Reading a nanobody interface with Immunity protein 50

The starting design is a 125-residue nanobody, a single antibody domain with three binding loops (CDR1, CDR2 and CDR3) on a supporting framework. Its target comes from Streptomyces and is Immunity protein 50, or possibly one domain of it. All structures here are predictions, and every statement about binding rests on a computed assessment of the interface, not a measurement.

Target sequence: MQWITLLNNPEGINAIYLQDPPDLHGVRIHEVSLQVEGPTLKLRFDLPAHPDHPPRKWLAQKYNTVQVELSFSGLKSISLSGFGTDISTDVSLTGEDGVNVKATSAGFHLQANATTAFVSKLSAYANEL

Starting design: EVQLVESGGGLVQPGGSLRLSCAASGVTFSSYIRGWFRQAPGKGREFVATHADTAIIDRTNYADSVKGRFTISRDNAGNSVYLQMNSLRAEDTAVYYCLFIAFDGSVSSSRLDYWGQGTQVTVSS

Computed backbone of the complex, before any changes:
């Protein structure tokens, strides 16, 4: 719950879970993108829990995995090292002087501070179990 | 489709004030993040301000460089967003763009952000 409250548009994520959205433990990172526009950090990953209140459209397609892109705009600082084809990490957001994001695991380190954070993409797909 | 038109730019002396307006048409979502970015010559667009005004979020954020000098606001219907710029400095010279970000949680669209064409602000003695 804590991480979702730091986003400027949390309603889409809140709507697909009956209770609280999952904490971001052991999430799979698909993309880290840095853009001079803003400047902006984008972080795309799968949520670690299946949606338990999905839209009817997702049920009809048997989608079980939610993918989120978070954008951190007005980027003030960033530290990024390590990267690869298989990144699993905890992701922590905290609210001090804007929004802080930290994701650290073996071989991967990301830490950034930005003015604002929001969901820029929310989608679902069927992941083979 | 949402279309955004900025106005209110111009030439002003240091220490002066301007009020930018952004009129939106085609607004179909009940909730938006509304904001302003600016682009100085030879640079990328820089974040200036956002106002998130949704059912459960009411949050305003400013870049450190404009805090205390700039104020973001909107009309009651949310179809216009404003930027009141006071105590203007030469470094505020830029093209100012308004931005609406919409999200309904069920859309698989690759783009939820809408930008205006920009309005020039020049601060010069």
């Amino acid at each position: 719950m804590q991480w979702i409250t730091l986003l400027n548009n949390p309603e889409g994520i809140n709507a697909i879970y009956l209770q609280d959205p999952p904490d971001l433990h052991g999430v799979r990172i698909h993309e880290v993108s840095l853009q001079v526009e803003g400047p902006t950090l984008k972080l795309r990953f799968d949520l670690p829990a299946h949606p338990d209140h999905p839209p009817r459209k997702w049920l009809a397609q048997k989608y079980n995995t939610v993918q989120v892109e978070l954008s951190f705009s007005g980027l003030k600082s960033i530290s990024l090292s390590g990267f690869g084809t298989d990144i699993s990490t905890d992701v922590s957001l905290t609210g001090e002087d804007g929004v802080n994001v930290k994701a650290t695991s073996a071989g991967f380190h990301l830490q950034a501070n930005a003015t604002t954070a929001f969901v820029s993409k929310l989608s679902a797909y069927a992941n083979e179990l | 489709e949402v279309q955004l038109v900025e106005s209110g730019g111009g030439l002003v002396q240091p220490g002066g004030s301007l009020r930018l307006s952004c009129a939106a048409s085609g607004v179909t979502f009940s909730s938006y993040i509304r904001g302003w970015f600016r682009q100085a010559p030879g640079k990328g667009r820089e974040f200036v301000a956002t106002h998130a005004d949704t059912a459960i979020i009411d949050r305003t954020n400013y870049a450190d460089s404009v805090k205390g000098r700039f104020t973001i606001s909107r009309d009651n219907a949310g179809n216009s967003v404003y930027l009141q710029m006071n105590s203007l400095r030469a470094e505020d010279t830029a093209v100012y763009y308004c931005l609406f970000i919409a999200f309904d949680g069920s859309v698989s669209s690759s783009r939820l952000d809408y930008w205006g064409q920009g309005t020039q602000v020049t601060v010069s003695s």

Residues are numbered sequentially along each chain, not by an antibody scheme. The nanobody's CDR2 lies near the target's N-terminus, with Arg59 hydrogen bonding to the target's Asn8 and the backbone of Thr5 and Leu7. The binder's Ile33 and Ile101 rest against the target's Phe118. The framework also takes part: Arg45 and Phe47 form backbone hydrogen bonds with the target's Gly38, and Asp64 makes a salt bridge with the target's Lys76.

Each candidate carries one or more binder mutations and is compared with the working design, the best so far.

What happens when I33L in CDR1, I57N in CDR2 and G105D in CDR3 come together?

Result: Computed binding goes down sharply. Beforehand, the binder's Ile33 touches the target's Asn8, Asn9 and Phe118, its Ile57 meets the target's Pro10, and its Gly105 grazes the target's Gly12. The candidate cannot be placed reliably, so its contacts are unknown and no one mutation can be blamed. The starting design stays.

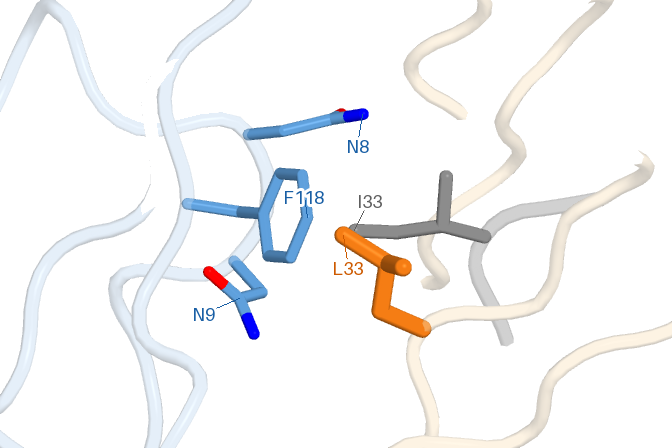
Close-up of I33L with the target's Asn8, Asn9 and Phe118, showing, as in all close-ups, the old side chain in gray, the new one in orange and target residues in blue. Here and below, any dashes link polar atoms that lie close in one sampled model; only those that persist from model to model count as bonds in the text.

What does S108E do in CDR3?

Result: Computed binding goes up. The binder's Ser108 only brushes the target's Lys57 and Leu122, whereas the longer, negatively charged glutamate lies against Lys57 and forms a salt bridge with it. That pairing probably explains the gain. Elsewhere, the binder's Arg45 gains a salt bridge with the target's Glu37 and its Val107 meets the target's Pro55, although its Arg111 comes near the target's like-charged Lys42. This candidate becomes the working design.

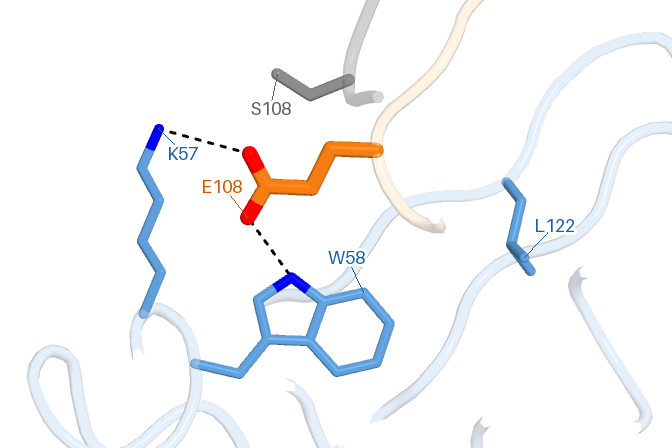
Close-up of S108E with the target's Lys57, Trp58 and Leu122.

How does A55P fare in CDR2?

Result: Computed binding is essentially unchanged. Alanine and proline both make only glancing contact with the target's Glu11, suggesting that this position contributes little and can accept a stiffer backbone. The mutation is not kept.

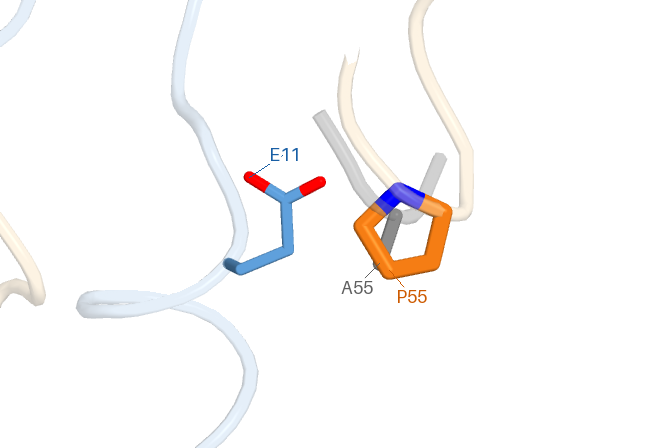
Close-up of A55P with the target's Glu11.

What about I56N, also in CDR2?

Result: The mutation is computed to be strongly unfavorable. In the working design, the binder's Ile56 lies against the target's Pro10 and Glu11. Asparagine holds no lasting contact, and the neighboring Ile57 loses touch with the target's Asn8. A polar amide is probably a poor replacement for hydrocarbon beside a proline ring. Ile56 stays.

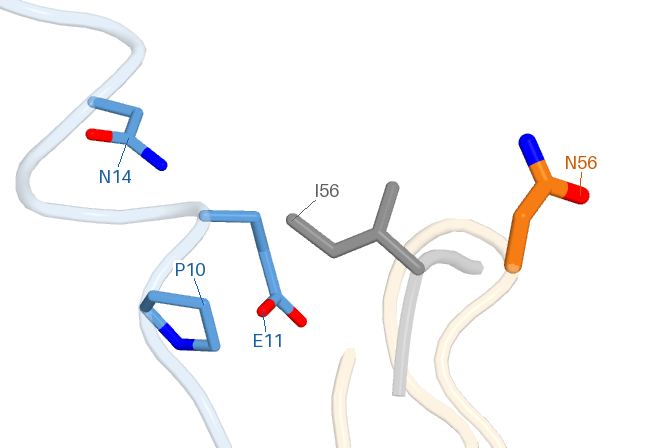
Close-up of I56N with the target's Pro10, Glu11 and Asn14.

What is the effect of E108P in CDR3?

Result: Computed binding goes down a long way. The salt bridge to the target's Lys57 disappears, and proline merely skims the target's Trp58 and Leu122. Farther off, the binder's Ile57 and Arg111 lose contact with the target's Asn8 and Phe118, respectively. Beyond removing the charge, proline may force an awkward shape on the loop. Glu108 is retained.

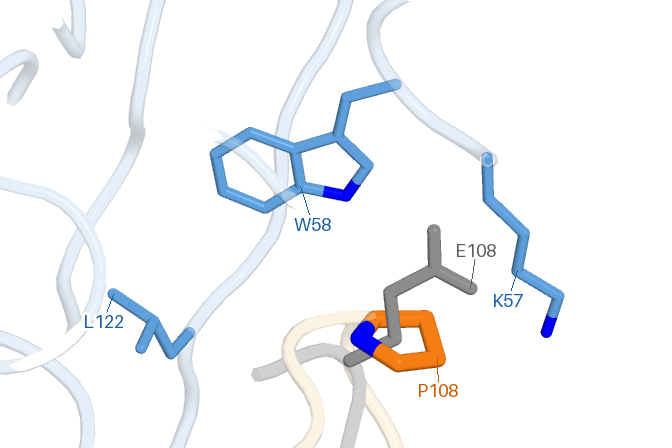
Close-up of E108P with the target's Lys57, Trp58 and Leu122.

How does the interface respond to V107D in CDR3?

Result: This change is computed to be very unfavorable. The binder's Val107 sits against a nonpolar patch formed by the target's Ile16, Pro55 and Trp58. Aspartate leaves that patch and only grazes the target's Lys57, while the binder's Arg111 loses contact with the target's Phe118. The likely problem is placing a charge, which prefers water, against an oily surface. The mutation is dropped.

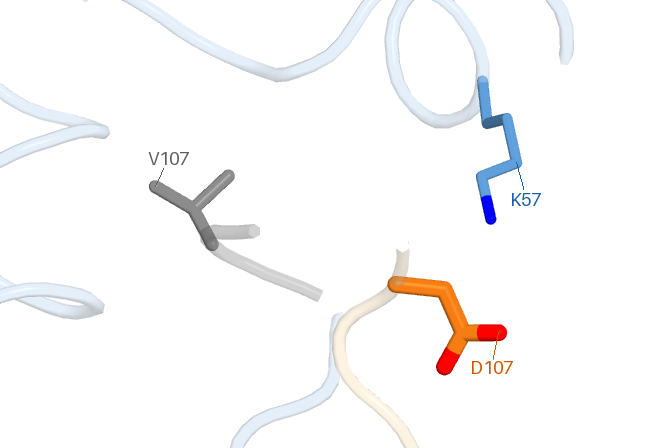
Close-up of V107D with the target's Lys57, the old binder laid onto the new pose.

What follows from I57E in CDR2?

Result: Down goes computed binding, and by a wide margin. The binder's Ile57 rests against the target's Asn8 and Pro10, but with glutamate the prediction finds no dependable arrangement. The mutation plausibly removes a nonpolar contact and may bring a negative charge near the target's Glu11. Ile57 remains.

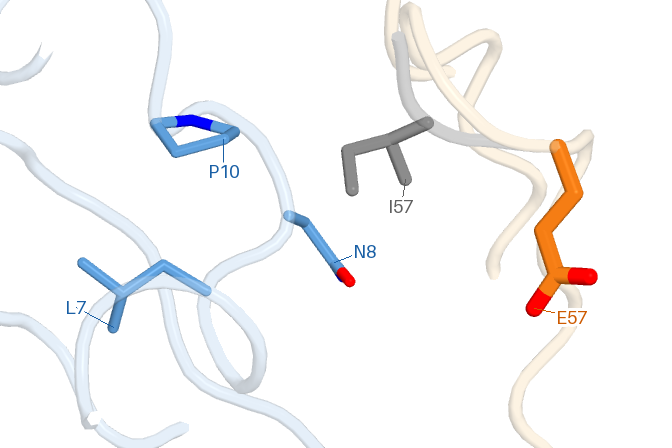
Close-up of I57E with the target's Leu7, Asn8 and Pro10, the candidate laid onto the earlier design's pose.

What does R111Q do in CDR3?

Result: The mutation is computed to be favorable. The binder's Arg111 hydrogen bonds to the target's Ser71 but sits near the target's positively charged Lys42. Neutral glutamine gives up that bond while keeping contact with the target's Phe118 and Ser120, including a backbone hydrogen bond to Ser120. Relief of the repulsion appears to outweigh the loss. The working design now includes Gln111.

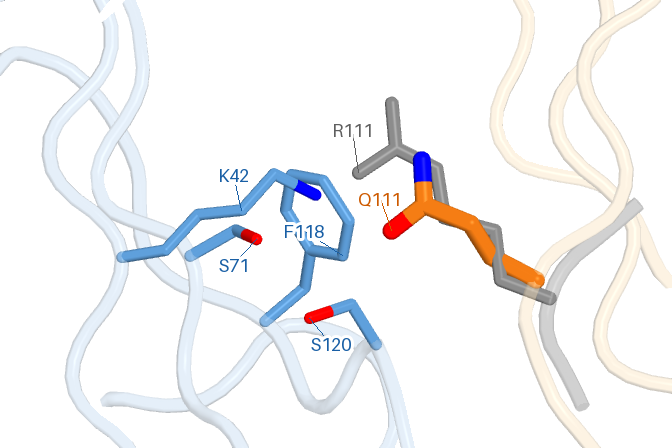
Close-up of R111Q with the target's Lys42, Ser71, Phe118 and Ser120.

How does I33F in CDR1 combine with F103M and E108S in CDR3?

Result: Computed binding goes down steeply. The binder shifts on the target. Position 33 trades contact with the target's Asn8 and Phe118 for light touches on Asn8 and Asn9. Position 103 leaves the target's Val119 and Ser120 and only brushes Gly12 and Leu122. Serine at 108 loses the salt bridge to the target's Lys57. Any of these losses could contribute, and none of the mutations is kept.

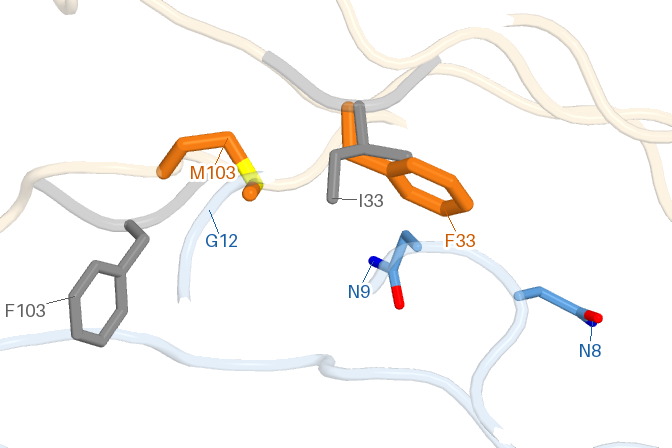
Close-up of F103M and I33F with the target's Asn8, Asn9 and Gly12, the old binder laid onto the new pose.

What comes of T50N in CDR2 with V107G and S109V in CDR3?

Result: Computed binding goes up with this combination. The binder's Val109 keeps serine's backbone hydrogen bond to the target's Leu122 and adds nonpolar contact with the target's Val119 and Leu122. Gly107 largely gives up valine's contact with the target's Pro55 and Trp58, and position 50 stays only lightly engaged. The binder's Phe103 also gains contact with the target's Phe118.

Val109 is a plausible source of the gain, but it is not tested alone. Since glycine is tolerated at 107 here, the earlier aspartate's charge probably matters more than the missing valine. All three mutations enter the working design.

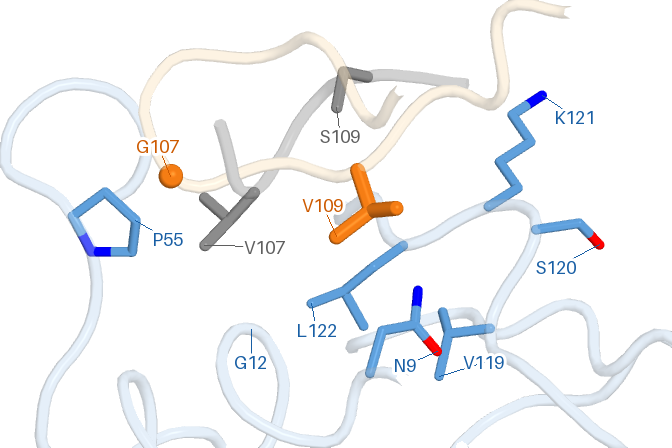
Close-up of V107G and S109V with the target's Asn9, Gly12, Pro55 and Val119 through Leu122.

What is the effect of I101M in CDR3?

Result: Computed binding holds about level. Isoleucine and methionine both lie against the target's Phe118, so either nonpolar shape seems to serve. The working design keeps Ile101.

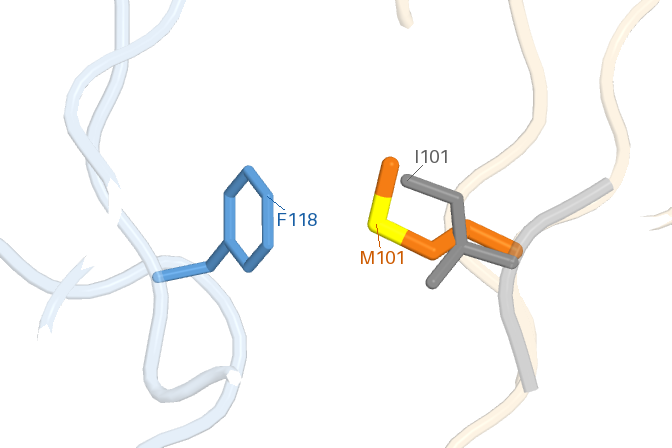
Close-up of I101M with the target's Phe118.

What happens with G107V, E108S and Q111E, all in CDR3?

Result: The set is computed to be strongly unfavorable. In the working design, the binder's Glu108 pairs with the target's Lys57 and hydrogen bonds to Trp58, while its Gln111 hydrogen bonds to the target's Lys42 and Ser120. Neither replacement keeps a stable contact, and Val107 only skims the target's Gly12 and Leu122. The binder's Val109 also loses its close fit against Leu122. The loop seems to loosen, though the mutations' shares cannot be separated. The candidate is set aside.

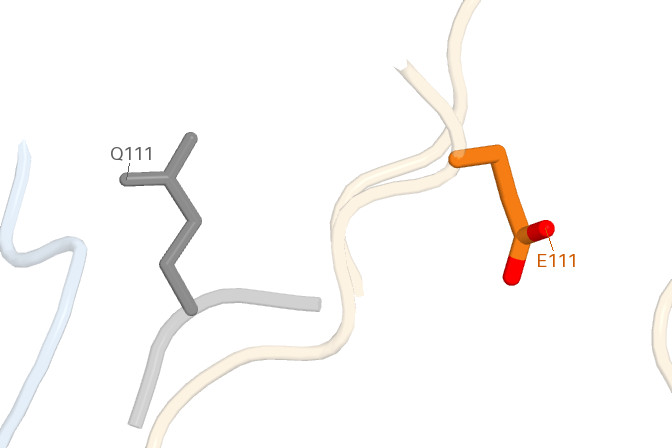
Close-up of Q111E, the old binder laid onto the new pose, with no target residues drawn.

And Q111E alongside N50I and A55S in CDR2?

Result: Computed binding goes far down. The binder's Ile50 gains firmer contact with the target's Thr116, and its Ser55 makes a backbone hydrogen bond with the target's Glu11. Glu111 stays against the target's Ser120 but loses glutamine's contacts with Lys42 and Phe118, and no salt bridge forms. The binder's Phe103 also leaves Phe118. Q111E is a suspect, though it is never tested alone. The working design is unchanged.

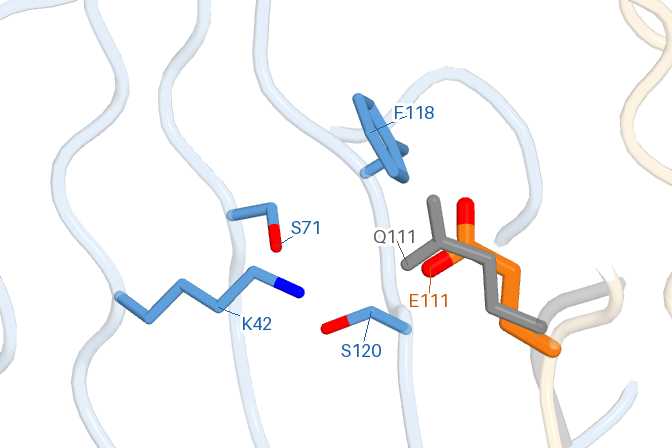
Close-up of Q111E with the target's Lys42, Ser71, Phe118 and Ser120.

How does R59F in CDR2 fare with G107Y and E108V in CDR3?

Result: Together they are computed to be highly unfavorable. No trustworthy placement emerges. Nonpolar side chains cannot reproduce Arg59's hydrogen bonds to the target's Thr5, Leu7 and Asn8, or Glu108's salt bridge to the target's Lys57. Tyrosine also adds bulk where glycine hardly meets the target. Any of these may matter, and none is carried forward.

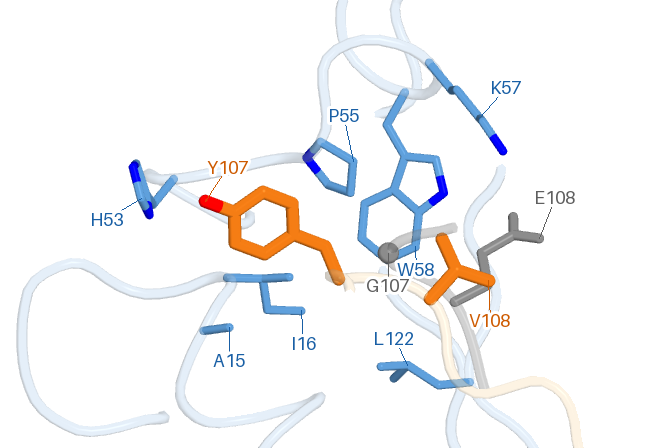
Close-up of E108V and G107Y with target residues including Ile16, Pro55, Lys57, Trp58 and Leu122.

What about R59D in CDR2 with S106G and V109Y in CDR3?

Result: Computed binding goes down heavily. Again the binder cannot be positioned with confidence. Aspartate lacks Arg59's reach and hydrogen-bond donors, and tyrosine may be too large for Val109's place against the target's Val119 and Leu122. The binder's Ser106 only grazes the target's Pro55 beforehand. The cause remains uncertain, and the working design stands.

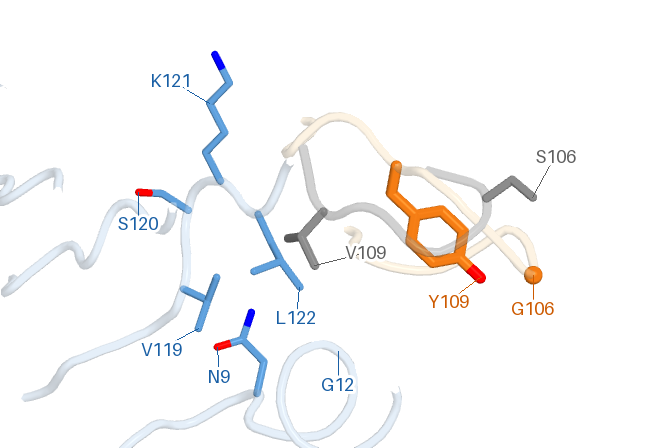
Close-up of V109Y and S106G with the target's Asn9, Gly12 and Val119 through Leu122, the candidate laid onto the earlier design's pose.

The best design overall carries T50N, V107G, S108E, S109V and R111Q. Its computed binding is far above that of the start, and its interface is predicted with confidence.

Final design: EVQLVESGGGLVQPGGSLRLSCAASGVTFSSYIRGWFRQAPGKGREFVANHADTAIIDRTNYADSVKGRFTISRDNAGNSVYLQMNSLRAEDTAVYYCLFIAFDGSGEVSQLDYWGQGTQVTVSS

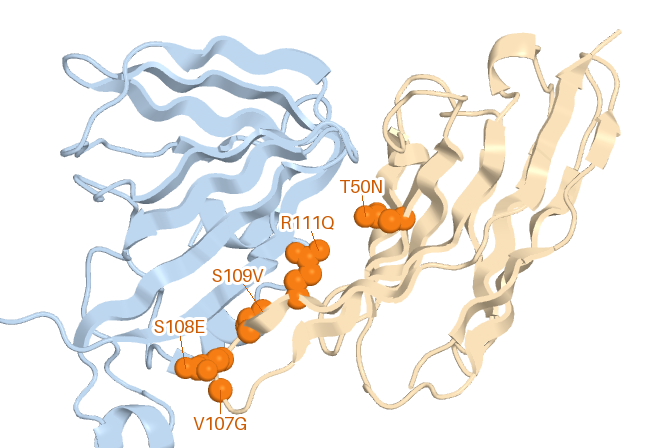
The whole final complex, with the target in pale blue, the binder in pale orange and side chains that differ from the start as orange spheres.

Against this target, the predictions favor a CDR3 with glutamate at 108 to pair with the target's Lys57 and neutral glutamine at 111 beside the target's Lys42. A compact nonpolar residue at 109 appears to suit the target's Val119 and Leu122, though that evidence comes from combined mutations. The target's Phe118 is met by nonpolar side chains at binder positions 33, 101 and 103.

In CDR2, the predictions favor isoleucines at 56 and 57 against the target's Pro10. Arg59's hydrogen bonds look worth preserving, as do the framework contacts of Arg45, Phe47 and Asp64, although none is tested alone. The predictions argue against asparagine at 56, negative charge at 57 or 107, proline at 108, and arginine, or possibly glutamate, at 111.